# A nanobody against a Chitinophagaceae HMA domain-containing protein

The target is an HMA domain-containing protein from Chitinophagaceae, and the sequence shown may be just one domain of it. The binding site spans a helix, a neighbouring strand and the loop residues at either end of that strand.

Target sequence: MPAKNVTLQFPNFTSMKRMVERCSLQVTSFDTMNYTISGNFTPDIMTMAINQLGAEVFAGQRAGVHFF

Starting nanobody (VHH): QVQLVESGGGSVQAGGSLRLSCAASGSISSINAMGWFRQAPGKEREGVAALLLIFGTTYYANSVKGRFTVSLDNAKNTVYLQMNSLKPEDTALYYCAAFAGSRLVIDSPSDYDYWGQGTQVTVSA

In silico complex, binder last:
Amino acid sequence: MPAKNVTLQFPNFTSMKRMVERCSLQVTSFDTMNYTISGNFTPDIMTMAINQLGAEVFAGQRAGVHFF
Amino acid sequence: QVQLVESGGGSVQAGGSLRLSCAASGSISSINAMGWFRQAPGKEREGVAALLLIFGTTYYANSVKGRFTVSLDNAKNTVYLQMNSLKPEDTALYYCAAFAGSRLVIDSPSDYDYWGQGTQVTVSA
């Protein structure tokens, strides 16, 4: 499957910048107050972000209502 | 207060090149991103390219990848859009925009805070 547009939330700005440095081609939106980045990330990139950068996946945030 | 002035537009034949300039002045230290947008007659303004200053990276619309390159000259506070292999479909009024906030959808015109007057690009078959 191709990459999906996903929102990742980072623990701090430093980890957020590190994500962009590693994956600079796939950002479609960002929020520096909440440390979020959205983009079309492959599963391998998402796994790296979660395991190495402390990211959390907010896939339900695109829809806003149905992750719970 | 930020002022943006585009220049470098003109008419070229398909396959040609143009370089657009966007000179920024005023309170520019707070600018976190600079974007290029375009609008053809009867169409909505669409994102073309952006420089994400806060991250040191770039963004390109799929329709221009490999043909257009955005760059920055810090000494002149000027962002450039190098447009190569131009097609008639690239004909539009091109705008420079700047973002000074915290949350940005990169190709959304409504998220940008400052706008230039635009420079016309016309590509003939």

Numbering is sequential along each chain and follows no antibody scheme. All structures and binding effects described here are computed predictions, not measurements.

At the start, the nanobody's CDR2 loop meets the target helix between F13 and S24, while CDR3 runs alongside target V27 to M33. Both loops touch target F30. Each mutant is built on and compared with the template, meaning the best design so far. Every swap is in the binder.

## CDR3 along the target strand

The first mutant, L104->I with I106->N, is predicted to bind much more weakly. In the template, L104 packs against target F30 and I106 against V27 and T28, with backbone-to-backbone hydrogen bonds to F30 and T28, respectively. The mutant has no reliable pose, so any explanation is an inference. Isoleucine branches closer to the backbone than leucine does, and asparagine puts a polar amide into a hydrophobic contact.

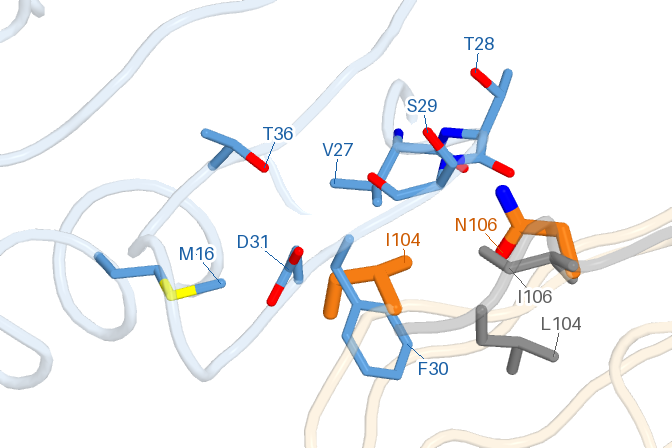
L104->I and I106->N laid onto the earlier pose near target V27, T28 and F30, with old side chains gray, new ones orange and target residues blue. Only one of the repeated predictions is pictured each time, with dashes for its possible hydrogen bonds; the text follows the consensus of the predictions, so the two can differ.

With I106->Y and S108->V, predicted affinity decreases sharply. Binder S108 has no consistent target contact to lose, whereas I106 sits against target V27 and T28. Tyrosine may be too bulky there, although the mutant cannot be placed with confidence and the valine could also contribute.

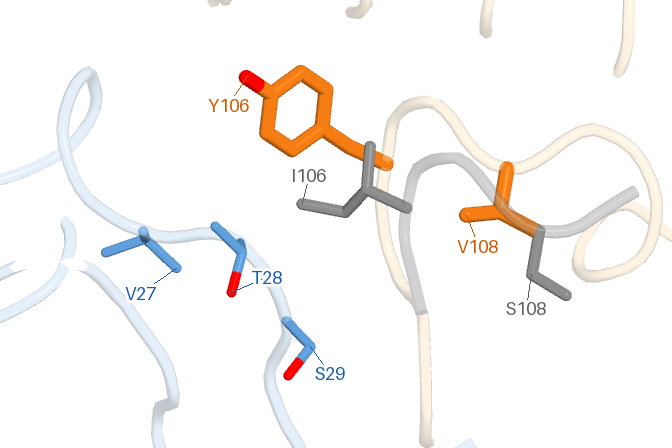
I106->Y and S108->V, with target V27, T28 and S29.

Pairing R103->E with V105->T leaves predicted binding essentially unchanged, and the template stays. Threonine, similar in shape to valine, keeps the contact with target S29. Glutamate rests against target D31 as arginine does, but brings like charges together. Either that repulsion costs little or the threonine offsets it.

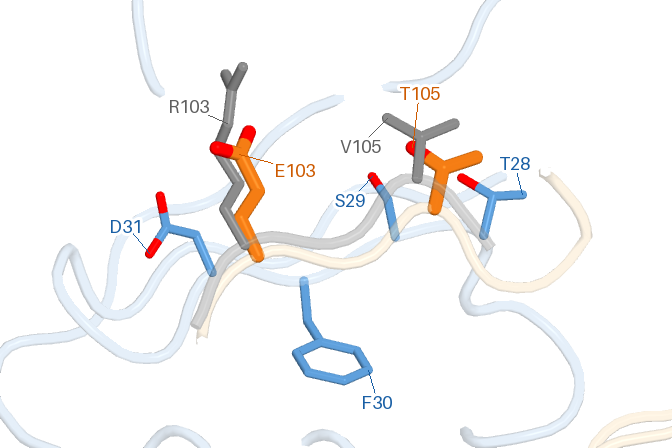
R103->E and V105->T beside target S29 and D31.

Together, S102->I and L104->V are expected to hurt badly. Binder S102 hydrogen-bonds with target T32 and lies against M33, while L104 covers target F30. No dependable pose emerges for the mutant. Isoleucine may crowd the end of the strand, and the shorter valine may fail to reach the ring of F30.

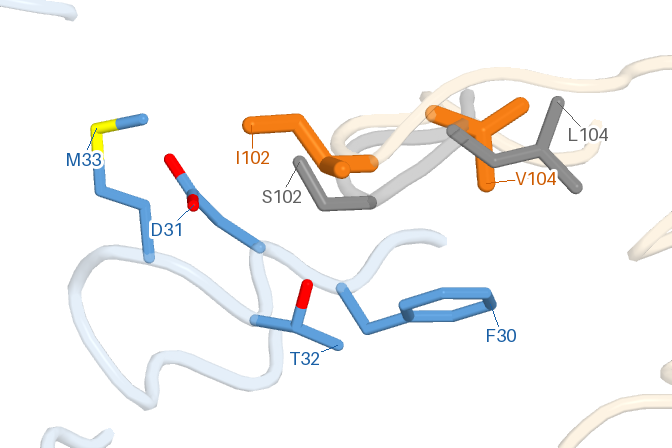
S102->I and L104->V near target F30, T32 and M33.

## The helix face and the adjoining strand

For F55->M with S102->T, the modelled interface deteriorates markedly. Binder F55 nestles among target F13, M16, K17, V20 and F30, and methionine loses F13 and K17 from that set. T102 retains the serine's contacts with target T32 and M33. This suggests that a flexible chain covers the patch less well than a broad ring, though neither swap is tested alone.

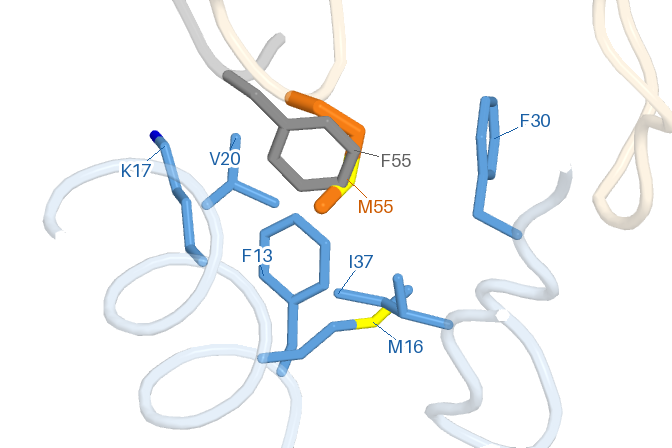
F55->M among target F13, M16, K17, V20 and F30.

The mutant carrying A100->L and V105->T is predicted to bind more tightly. The contacts at these positions do not explain why: neither residue at 100 steadily touches the target, and T105 meets target S29 just as valine does. Leucine might influence the shape of the loop, but V105->T has appeared only alongside other swaps, so the credit cannot be divided.

Both swaps are carried forward. In the new template, I106 also reaches target F30, T57 lies against target V20 and E21, and I54 only grazes the target.

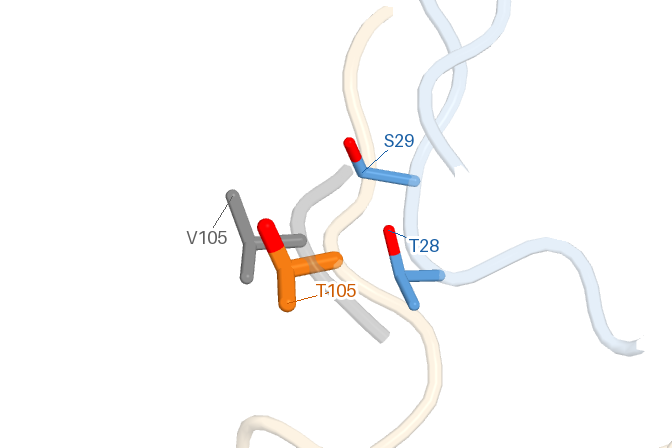
V105->T beside target T28 and S29.

Predicted binding is greatly reduced by Y59->I with I106->Q. Binder Y59 merely brushes target V27, while I106 packs against V27, T28 and F30. The mutant's placement is uncertain, but glutamine, like asparagine earlier, is plausibly too polar for this largely hydrophobic spot.

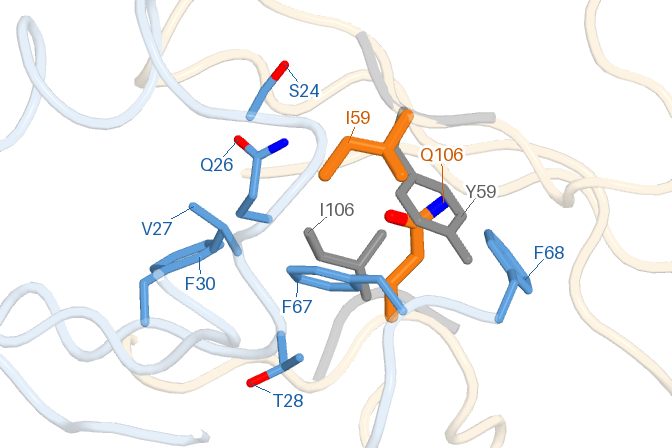
Y59->I and I106->Q near target S24, V27, T28 and F30.

Combining I54->V with I106->F causes a large decrease in predicted affinity. Binder I54 has only glancing contacts with target F13, K17 and T32, which makes the well-packed position 106 the likelier cause. Phenylalanine is hydrophobic, so shape may matter there as well as polarity. With paired swaps and no trustworthy pose, that reading is tentative.

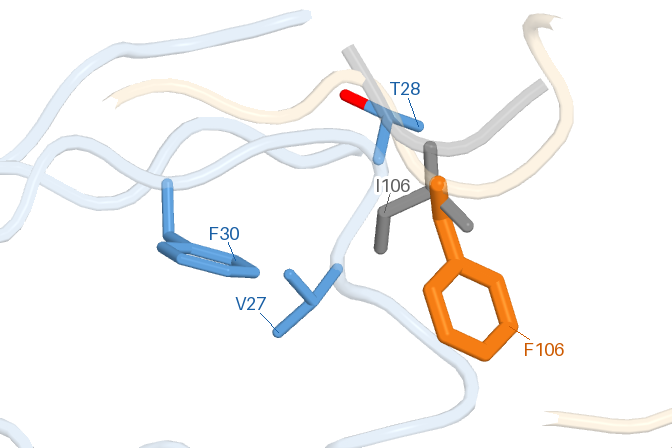
I106->F beside target V27, T28 and F30.

## Around target F30

Swapping F55->K and F99->L is expected to hurt severely. Both phenylalanines touch target F30 in the template, and F55 also covers the helix face. The mutant settles into no convincing pose. Lysine would bring a charge into a mostly nonpolar patch near target K17, and leucine offers F30 less surface than a ring does.

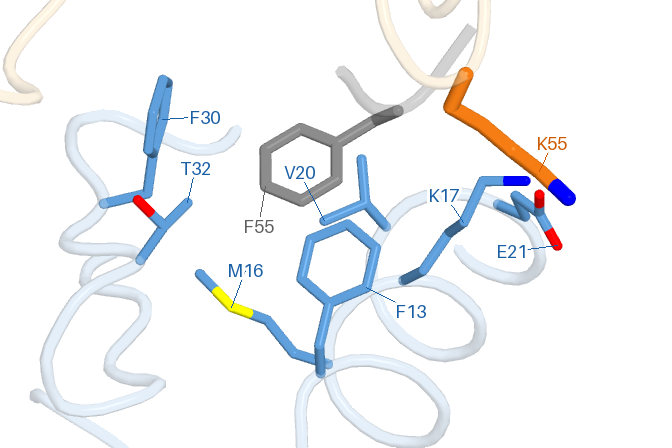
F55->K laid onto the earlier pose, near target F13, M16, K17, V20 and F30.

With I54->A and R103->L, the nanobody is predicted to bind far more weakly. Alanine keeps only a faint touch on target F13. Leucine still lies against target D31 but has no positive charge to complement it. Binder T57 also loses its packing on target V20 and E21, hinting that CDR2 shifts on the helix.

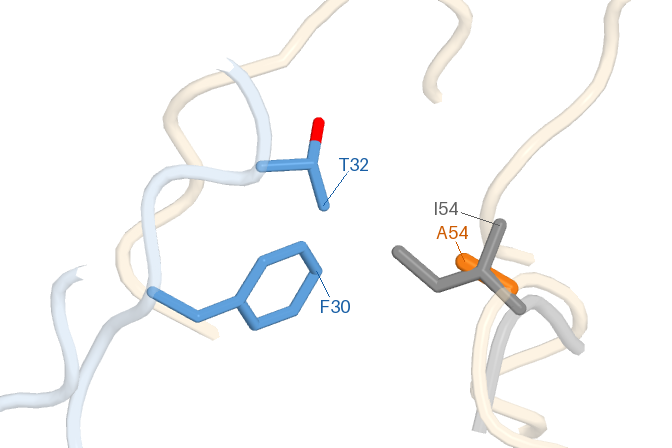
I54->A near target F30 and T32.

The modelled interface deteriorates greatly when S102->Q accompanies L104->Y. In the template, these residues pair their backbones with target T32 and F30, respectively. Both replacements are larger and might push the backbones apart, but the mutant's pose is too uncertain to confirm it.

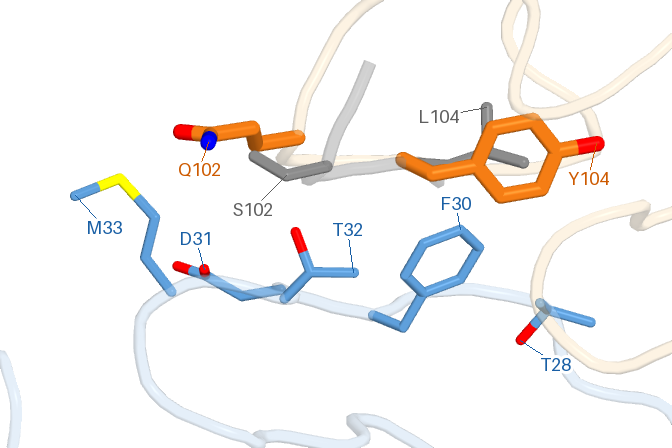
S102->Q and L104->Y near target F30, D31, T32 and M33.

## CDR2 along the helix

For T57->I with T105->S, predicted binding is reduced. Position 57 keeps target V20 and trades E21 for S24. Serine, lacking threonine's methyl group, only skims target T28 and S29. Elsewhere, binder L52 gains target F30 while I106 loses target V27, so looser packing along the strand may outweigh the added contact.

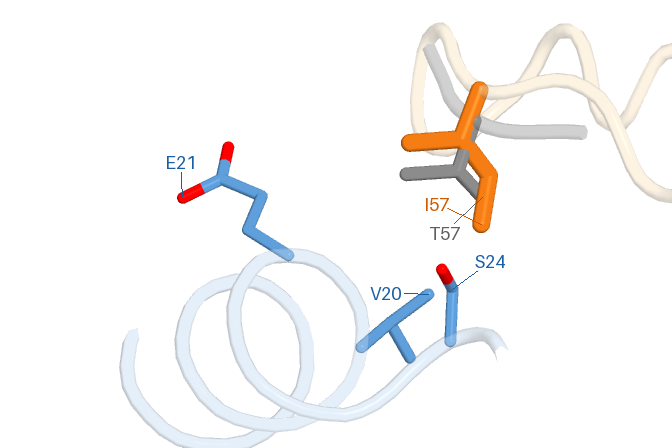
T57->I beside target V20, E21 and S24.

Predicted affinity decreases steeply with F55->A and T105->H. Alanine removes the ring that bridges the target helix and F30, and histidine puts a larger group where threonine meets target S29. There is no reliable pose to inspect, but lost aromatic packing would fit the other swaps at 55.

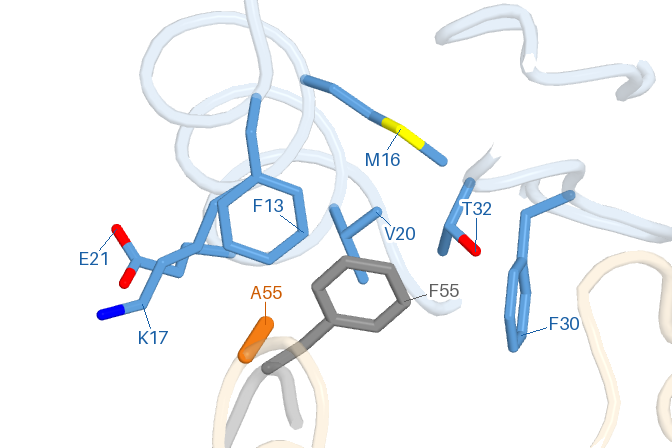
F55->A among target F13, M16, K17, V20 and F30.

A mutant with I54->L and F55->R is predicted to bind much more weakly. Leucine reshapes a light contact, while arginine replaces a well-packed ring with a positive charge near target K17. The complex cannot be modelled confidently, though the mismatch proposed for lysine would apply here too.

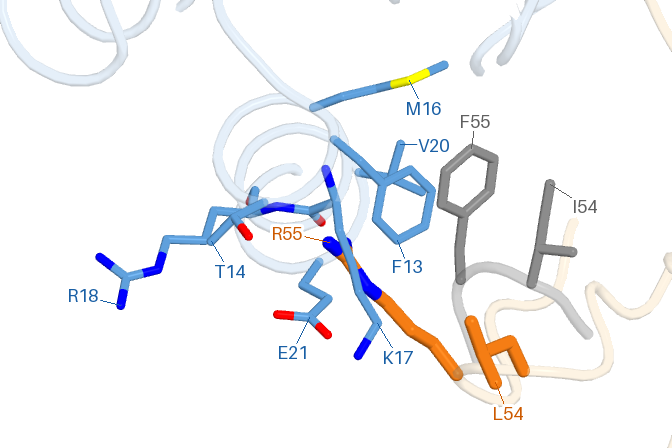
I54->L and F55->R laid onto the earlier pose, near target F13, M16, K17 and V20.

When T57->V is paired with Y59->N, the modelled interface improves. Where tyrosine hardly reaches target V27, asparagine hydrogen-bonds to the backbone of S24 and V27. A small amide plausibly suits this end of the helix, where backbone groups can lack partners. Position 57 moves from target V20 and E21 to E21 and S24, and binder L52 gains contact with target F30 as I106 loses it. The hydrogen bonds are an attractive explanation, but the gain belongs to the pair, and both swaps enter the template.

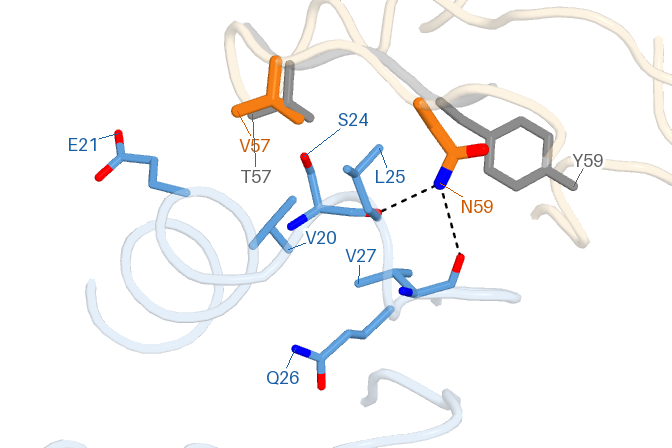
T57->V and Y59->N near target V20, E21, S24 and V27.

## The start of the strand

T105->R combined with I106->V greatly reduces predicted binding. Arginine still touches target S29. Valine keeps the backbone bond and packing with target T28 but exchanges V27 for F30. CDR2 changes too: binder T58 and N59 lose their hydrogen bonds to target S24, and V57 slips from target E21 to V20. Swaps on the strand may therefore shift the nanobody enough to disturb its hold on the helix.

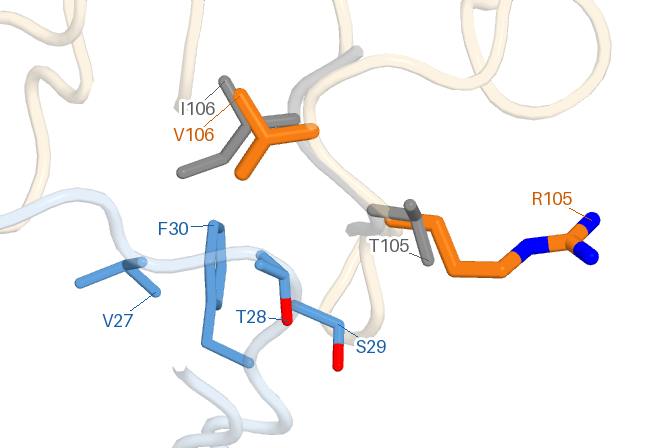
T105->R and I106->V beside target V27, T28, S29 and F30.

## The interface as a whole

The best design carries T57->V, Y59->N, A100->L and V105->T. It is predicted to bind much more tightly than the starting nanobody, and its interface is modelled with confidence.

Final nanobody: QVQLVESGGGSVQAGGSLRLSCAASGSISSINAMGWFRQAPGKEREGVAALLLIFGVTNYANSVKGRFTVSLDNAKNTVYLQMNSLKPEDTALYYCAAFLGSRLTIDSPSDYDYWGQGTQVTVSA

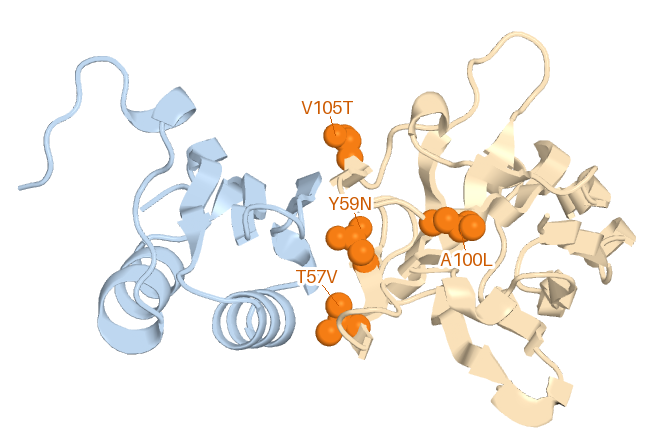
The whole final complex, with the target pale blue, the binder pale orange and side chains that differ from the start as orange spheres.

The predictions favor a hydrophobic cluster around target F30, supplied by binder L52, I54, F55, F99 and L104. Phenylalanine at 55 also covers the helix face, and every mutant with a smaller, flexible or charged residue there has far weaker predicted binding.

Along the strand, they favor backbone pairing through binder 102, 104 and 106, with a small serine at 102, leucine at 104 and isoleucine at 106. Between these, threonine or valine at 105 fits against target S29. Binder R103 forms a salt bridge with target D31 in the final model, although that charge does not appear essential. At the end of the helix, the favored pairing is a compact valine at 57 and a hydrogen-bonding asparagine at 59, supported by binder T58 at target S24 and framework K65 against target L25.

Because the swaps come in pairs, rules for single positions remain inferences. Within that limit, the predictions argue against removing the ring at 55, enlarging 102, reshaping 104, or placing a polar, aromatic or shorter side chain at 106.